# An antibody Fv against the RNA-binding domain of Thermotoga ribonuclease 3

The surface covered by this antibody Fv lies on the double-stranded RNA-binding domain of ribonuclease 3 from Thermotoga sp. It comprises the end of the first helix and the loop after it, a strand hairpin, and the end of the last helix. All structures and outcomes here are computed, and none is measured.

Target: DYKTALQEIVQSEHKVPPEYVLVRTEKNDGDRIFVVEVRVDGKTIATGRGRTKKEAEKEAARIAYEKLLK

Starting Fv: VH: EVQLVQSGAEVKKPGASVKVSCKASGYTFTSYYMHWVRQAPGQGLEWMGRIDPEDGETNYAQKFQGRVTMTRDTSISTAYMELSRLRSDDTAVYYCARGASGYWGQGTLVTVSS VL: QSVLTQPPSVSEAPRQRVTISCSGSSSISGLVIFHWYQQLPGKAPKLLIYYSFLRAAGVSDRFSGSKSGTSASLAISGLQSEDEADYYCAAWDLILGRSVFGGGTKLTVL

Predicted structure:
């Protein structure tokens, strides 16, 4: 949901969508944590973490959306 | 390196039209909207509209509806802005810009005088 | 036409901090993204802040941006004489799909 919302924001002005970049995985007490940056025009606007890449992307999108619109 | 290079200054009489070009390089031309912004002498910036270079779809500021036409030629990565029925208060520097956030052309002075 | 209101001018002493406001009128939707531009005399505008708070490449960390609803603010700390310029806020209106600029603020460093 937040990924779609953020895409609409970025594309409305620029046309290109935001880019999600997996920057690392971390080990945390036996669990693997994915760390993803969301970027616009090569600049990171937020970082998200999750147990899957998809969850990390959703978290990055949520953080970015809230920074931009709140 | 992204560059937007605009056509040279123009002098026009009232009632004429002007067509300013903006040649893009250093990126995929059809991937970003191209915006046009003008600035009259001693005045602020004024958004005129934008074009999607991929399909030619435009969105114009209401003030310019009916007088502005934005086009492009994807084979030479060039956007165009044409303003018709010129008046003296259309004298301004006209800029192209890739998206509102980043890269601007050097500006094109259009002088409208009788 | 949407209106973004900026003070026509601000001034402050060297090495101090100044804030430039940008207030949206009721005609701006509640869903806007702000950018800030610096314009030196005779030059094209230069992007300082995009997406309300992100500094453009090469822009000093003395510049920062913030927003609250339909209003935005540009802060410049450690003022230097080379900061004298006109500063414009711009809003991209997500509902209307259009941009609007504020009237600009002339900054003087006294």
């Amino acid at each position: 949901d937040y990924k779609t919302a953020l895409q609409e924001i970025v594309q409305s002005e620029h046309k290109v969508p935001p880019e999600y970049v997996l920057v690392r995985t971390e080990k945390n007490d036996g669990d693997r944590i994915f760390v993803v940056e969301v970027r616009v025009d090569g600049k990171t606007i937020a970082t998200g973490r999750g147990r899957t890449k998809k969850e990390a992307e959703k978290e990055a999108a949520r953080i970015a959306y809230e920074k931009l619109l709140k | 390196e992204v560059q937007l290079v605009q056509s040279g200054a123009e002098v026009k009489k009232p009632g004429a039209s002007v067509k300013v070009s903006c040649k893009a390089s250093g990126y995929t031309f059809t991937s970003y909207y191209m915006h046009w912004v003008r600035q009259a002498p001693g005045q602020g910036l004024e958004w005129m509209g934008r074009i999607d270079p991929e399909d030619g779809e435009t969105n114009y500021a209401q003030k310019f509806q009916g007088r502005v036409t934005m086009t492009r030629d994807t084979s030479i990565s060039t956007a165009y802005m044409e303003l018709s029925r010129l008046r003296s208060d259309d004298t301004a520097v006209y800029y192209c810009a890739r998206g509102a956030s980043g890269y601007w052309g050097q500006g094109t002075l259009v002088t409208v005088s009788s | 036409q949407s209106v973004l209101t900026q003070p026509p001018s601000v001034s402050e002493a060297p090495r101090q901090r100044v804030t430039i406001s940008c207030s949206g009128s009721s005609s701006i939707s509640g869903l806007v993204i702000f950018h800030w531009y610096q314009q030196l005399p005779g030059k094209a505008p230069k992007l300082l802040i995009y997406y309300s708070f992100l500094r453009a490449a090469g822009v000093s960390d003395r510049f920062s941006g913030s927003k609250s609803g339909t209003s935005a603010s540009l802060a410049i700390s450690g003022l230097q004489s080379e900061d004298e310029a006109d500063y414009y806020c711009a809003a991209w209106d997500l509902i209307l799909g259009r941009s609007v600029f504020g009237g600009g603020t002339k900054l003087t460093v006294l």

Numbering runs sequentially along each chain, without an antibody numbering scheme. The site mixes hydrophobic target residues (I9, V16, I45, L68, L69) with polar and charged ones (S12, E13, H14, K15, D41, K43, K67). Each variant is compared with the baseline, the best design up to that point, and its replacements are kept only if it becomes the new baseline.

(1) What heavy-chain S101H with light-chain F53Y produces is much weaker predicted binding. In the baseline, S101 in CDR-H3 grazes target H14, and F53 in CDR-L2 rests against target K67. Both replacements add bulk and could crowd the interface, but the variant has no reliable pose to show which matters.

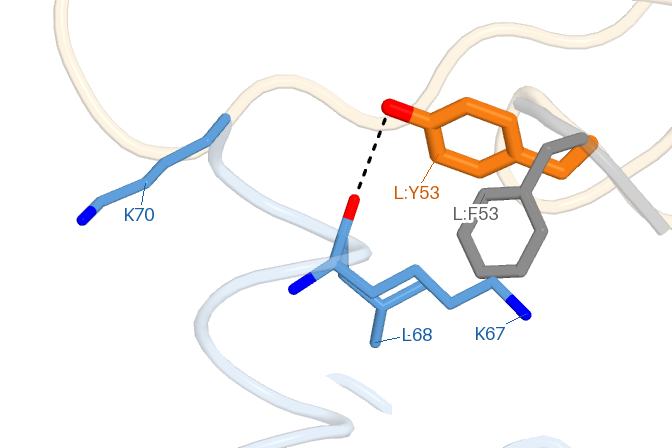
Light-chain F53Y near target K67, L68 and K70, with the old side chain gray, the new one orange and target residues blue. Only one of the repeated predictions is pictured each time, with dashes for its possible hydrogen bonds; the text counts only contacts that most of the models share.

(2) Light-chain L31M with L94M is predicted to leave the Fv about as good a binder as the baseline. Position 31 in CDR-L1 still meets target L69, while position 94 in CDR-L3 keeps I9 and lets go of L69. Methionine, similar in size and also nonpolar, seems an adequate substitute.

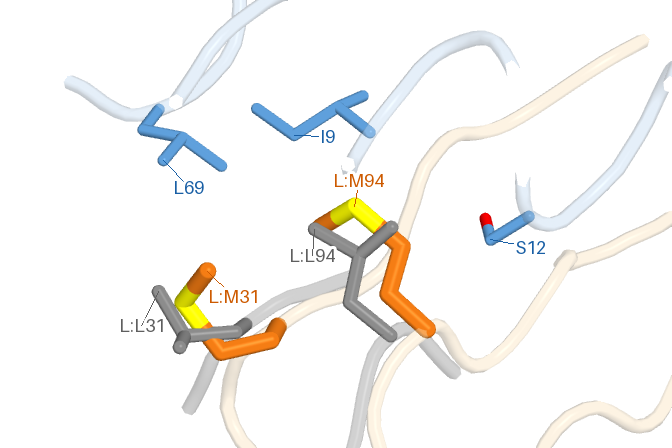
Light-chain L31M and L94M with target I9, S12 and L69.

(3) Predicted binding with light-chain Y51E worsens sharply, and no dependable pose remains. This CDR-L2 tyrosine lies against target V10, V40 and L68 and hydrogen-bonds to H14. Glutamate probably fails because it removes the ring and brings charge into a largely hydrophobic recess near target E13.

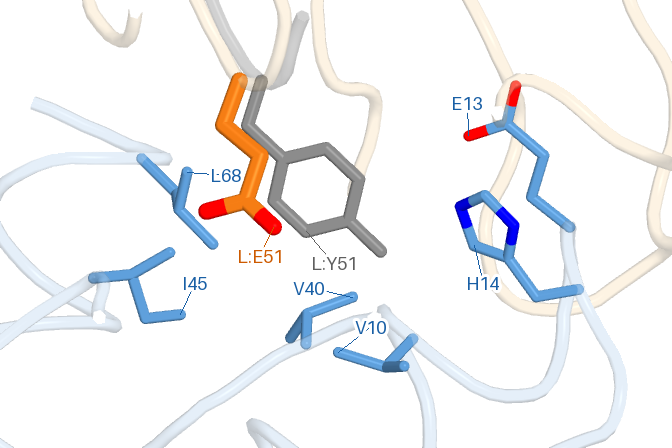
Light-chain Y51E, laid onto the earlier pose, with target V10, E13, H14, V40, I45 and L68.

(4) Light-chain I33G with L94G produces tighter predicted binding and becomes the baseline. In CDR-L1, position 33 trades side-chain contact with target I9 and L68 for a backbone-to-backbone hydrogen bond with L68, and neighboring V32 moves onto I9 and L69. G94 makes no lasting contact, and light-chain L31 and H35 lose some packing. Removing bulk may let CDR-L1 settle closer to the last helix, though this variant cannot separate the two replacements.

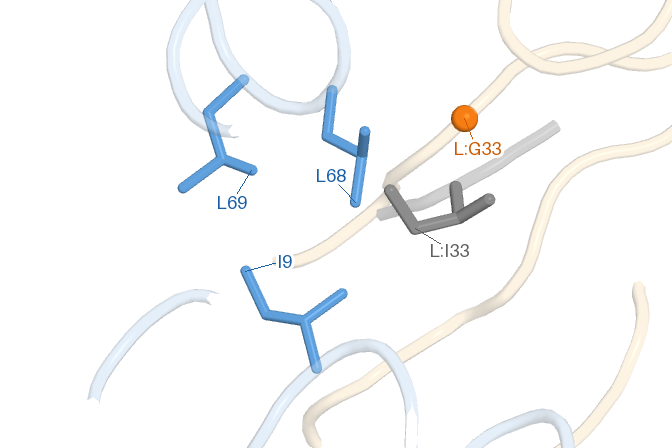
Light-chain I33G beside target I9, L68 and L69.

(5) Heavy-chain A100S with light-chain F53Q is expected to leave affinity essentially unchanged. In CDR-H3, serine hydrogen-bonds to target E13 where alanine only packed. Glutamine scarcely reaches target K67, and a few contacts elsewhere lapse, so gains and losses may cancel.

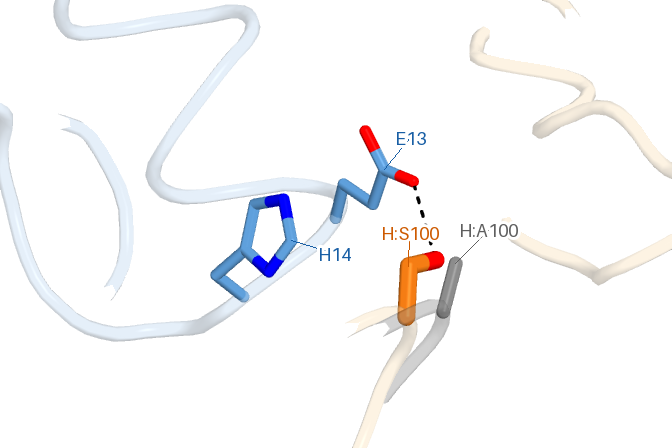
Heavy-chain A100S with target E13 and H14.

(6) Modelled binding with heavy-chain Y33R and S101H deteriorates greatly, leaving no credible pose. Y33 in CDR-H1 lies across target E13, H14 and K15, and S101 in this baseline hydrogen-bonds to D41. Arginine could repel K15, and histidine may not fit the serine's space. S101H is shared with variant 1, which casts suspicion on it without isolating it.

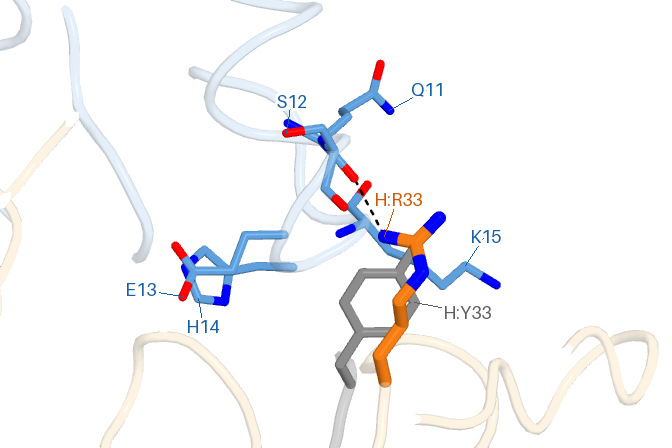
Heavy-chain Y33R with target Q11, S12, E13, H14 and K15.

(7) Heavy-chain Y33F alone yields about the same predicted binding. The ring still covers target E13, H14 and K15, although its backbone bond to H14 disappears, as do hydrogen bonds from heavy-chain T30 and Y32. The tyrosine hydroxyl appears dispensable when the aromatic face remains.

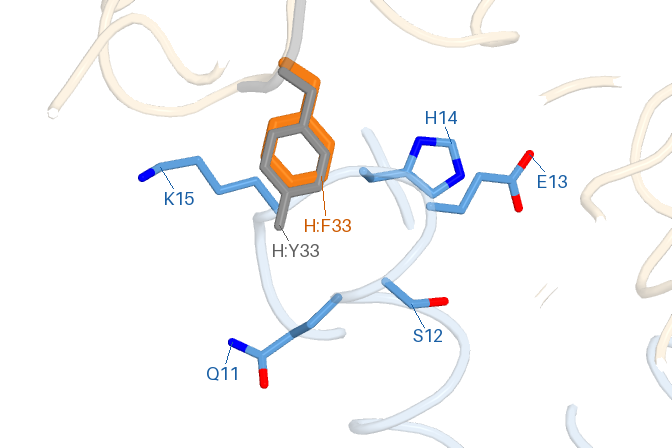
Heavy-chain Y33F with target Q11, S12, E13, H14 and K15.

(8) Light-chain W92S is predicted to make the Fv a far poorer binder. The CDR-L3 tryptophan hydrogen-bonds to target S12 and covers S12 and E13. The variant finds no settled pose, presumably because serine is too small to replace that broad contact.

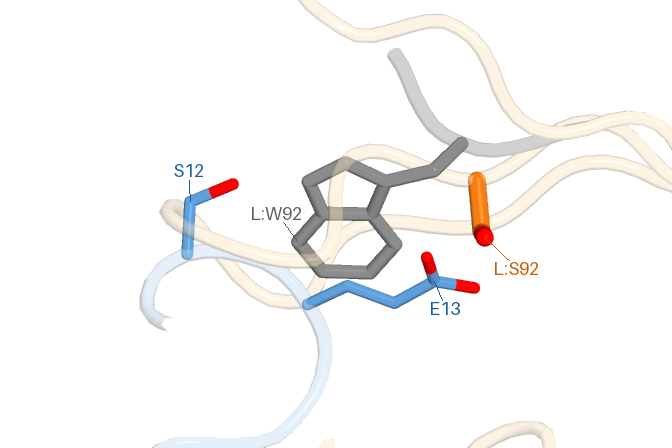
Light-chain W92S, laid onto the earlier pose, with target S12 and E13.

(9) Computed binding with light-chain W92L also falls steeply, again without a trustworthy pose. Leucine offers hydrophobic bulk but neither a flat ring nor a hydrogen-bond donor for target S12. With variant 8, this suggests that the site needs the indole's shape, its donor, or both.

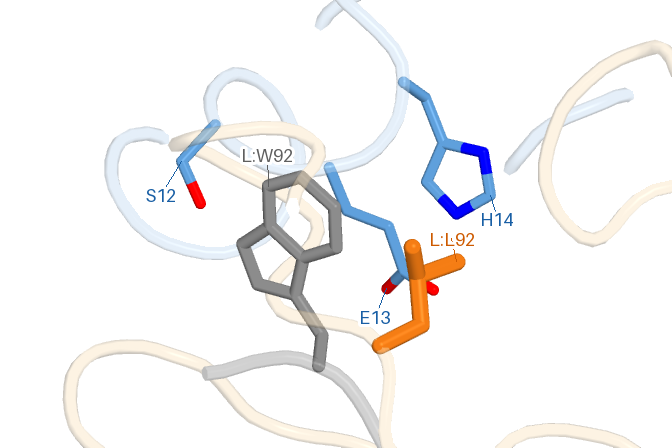
Light-chain W92L, laid onto the earlier pose, with target S12, E13 and H14.

(10) Heavy-chain E54H with A100H gives largely unaltered predicted binding. Position 54 in CDR-H2 loses its salt bridge to target K15, H100 only brushes E13, and several CDR-H1 hydrogen bonds go. The contacts do not explain this tolerance well, although heavy-chain D52 remains to pair with K15.

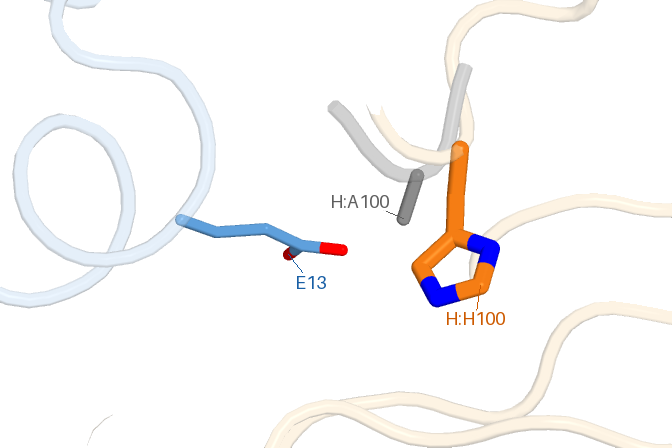
Heavy-chain A100H beside target E13.

(11) Heavy-chain A100P with light-chain S52T is predicted to leave a poorer binder. Proline touches target H14 as well as E13, while threonine loses serine's faint contact with K67. The backbone bonds from heavy-chain T30 and Y33 lapse, but they also lapse harmlessly in variants 7 and 10. Proline may constrain CDR-H3, though neither replacement is tested alone.

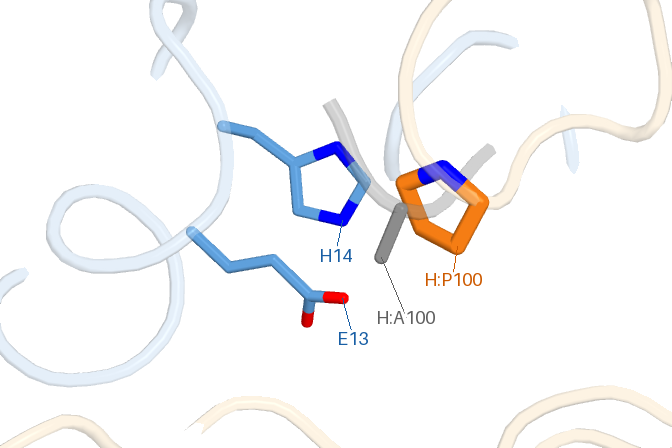
Heavy-chain A100P with target E13 and H14.

(12) Predicted binding with heavy-chain E54D holds. The shorter acid keeps the salt bridge to target K15, whose long, flexible side chain can probably adjust to either partner.

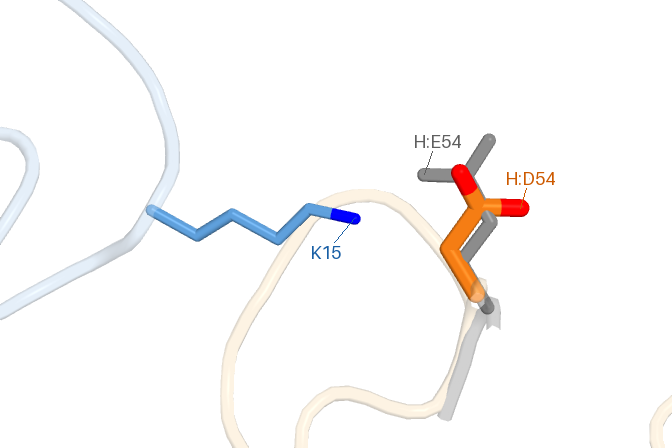
Heavy-chain E54D beside target K15.

(13) Light-chain G33R with L54V results in far weaker predicted binding. Arginine packs against target I9, E13 and L68, hydrogen-bonds to S12 and forms a salt bridge with E13, while valine keeps leucine's contact with I45. However, the backbone bond from position 33 to L68 is gone, light-chain V32 leaves I9, and heavy-chain Y33 leaves H14. The arginine may gain its contacts by pushing its neighbors away, although L54V could contribute.

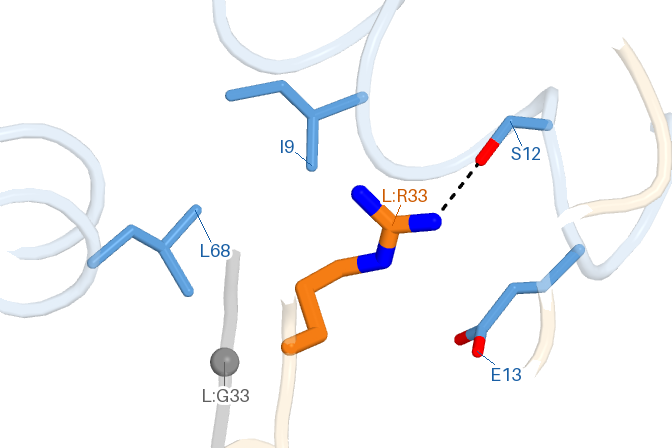
Light-chain G33R with target I9, S12, E13 and L68.

(14) Light-chain G94L is predicted to make a better binder and becomes the baseline. The restored leucine covers target I9, which glycine could not, and heavy-chain S31 gains a backbone bond to V16, though two other contacts fade. The design now differs from the start only by light-chain I33G, so that replacement evidently accounts for the gain in variant 4.

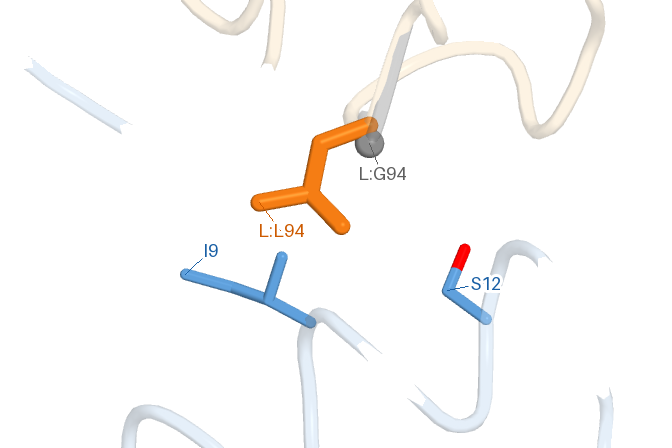
Light-chain G94L with target I9 and S12.

(15) Expected binding with light-chain L31A and L54W worsens severely, and the pose becomes uncertain. L31 only skims target L68 and L69, whereas L54 in CDR-L2 sits against I45. Crowding by tryptophan is plausible, but alanine might also unsettle CDR-L1.

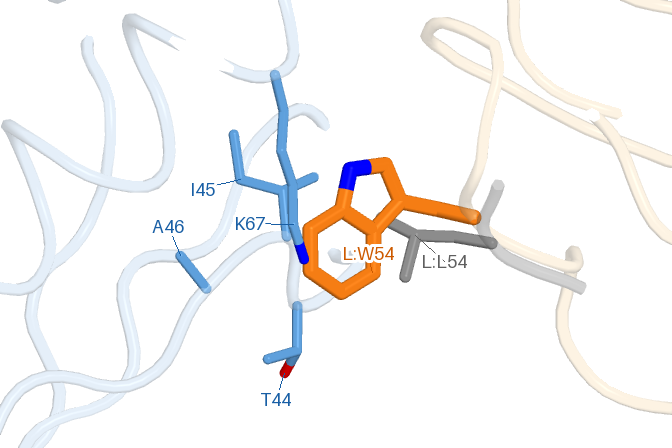
Light-chain L54W, laid onto the earlier pose, with target T44, I45, A46 and K67.

(16) What light-chain H35T produces is much weaker modelled binding, with no reliable pose. The histidine, at the end of CDR-L1, hydrogen-bonds to target E13. Threonine is probably too short to reach that carboxylate, leaving an enclosed charge without one of its partners.

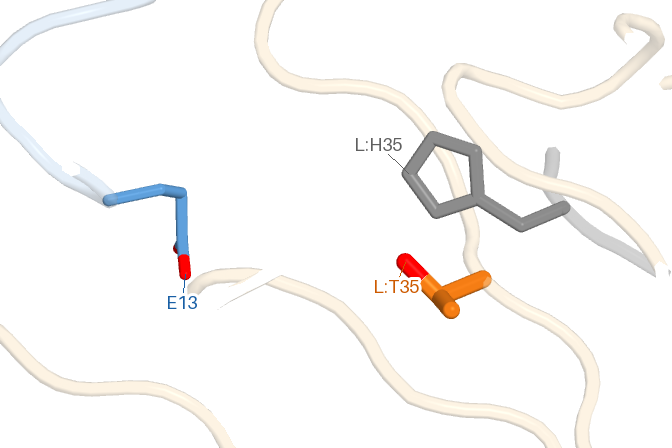
Light-chain H35T beside target E13.

(17) Heavy-chain Y32V with G99I is predicted to leave the Fv a better binder, and both are kept. In CDR-H1, valine retains tyrosine's contact with target V16 and gives up D41. In CDR-H3, glycine barely reaches H14 and isoleucine makes no consistent target contact. Heavy-chain H35 also loses its bond to the E13 backbone, and light-chain V32 leaves L68. These contacts do not explain the gain, which may come from packing within the Fv.

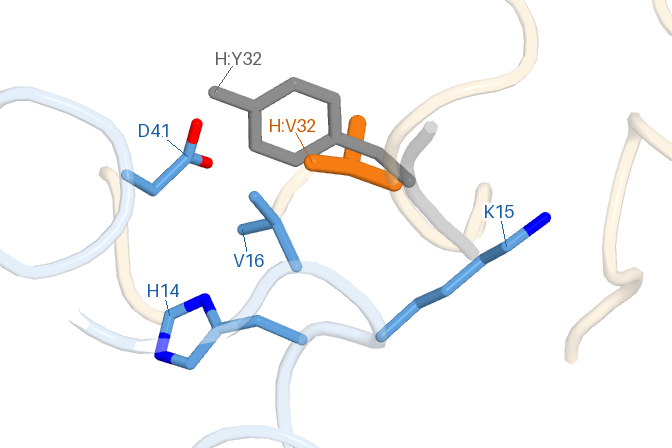
Heavy-chain Y32V with target H14, K15, V16 and D41.

Variant 17 is the best design overall, carrying light-chain I33G and heavy-chain Y32V and G99I. Its interface is modelled with confidence, and its predicted binding is far better than that of the starting Fv.

Final Fv: VH: EVQLVQSGAEVKKPGASVKVSCKASGYTFTSVYMHWVRQAPGQGLEWMGRIDPEDGETNYAQKFQGRVTMTRDTSISTAYMELSRLRSDDTAVYYCARIASGYWGQGTLVTVSS VL: QSVLTQPPSVSEAPRQRVTISCSGSSSISGLVGFHWYQQLPGKAPKLLIYYSFLRAAGVSDRFSGSKSGTSASLAISGLQSEDEADYYCAAWDLILGRSVFGGGTKLTVL

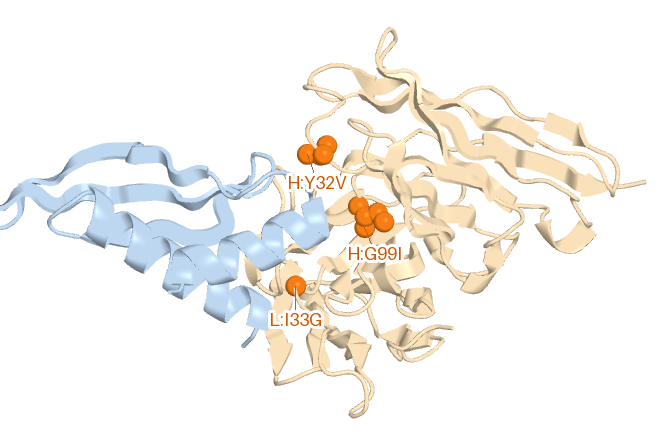
The final complex, with the target pale blue, the Fv pale orange and side chains that differ from the start as orange spheres.

The predictions favor a binder that surrounds target S12 to K15 with rings and hydrogen-bonding groups: light-chain W92 over S12 and E13, light-chain H35 at E13, light-chain Y51 at E13 and H14, and tyrosine or phenylalanine at heavy-chain 33. Heavy-chain D52 and E54 pair with target K15, though position 54 is forgiving, and heavy-chain R98 and S101 engage D41.

On the hydrophobic side, the predictions favor glycine at light-chain 33, whose backbone bonds to target L68, with light-chain V32 and L94 covering I9 and L54 against I45. They disfavor smaller side chains at light-chain 35 and 92, and an acid at light-chain 51. On the less certain evidence of paired replacements, they also disfavor arginine at position 33 of either chain, histidine at heavy-chain 101, proline at heavy-chain 100 and tryptophan at light-chain 54.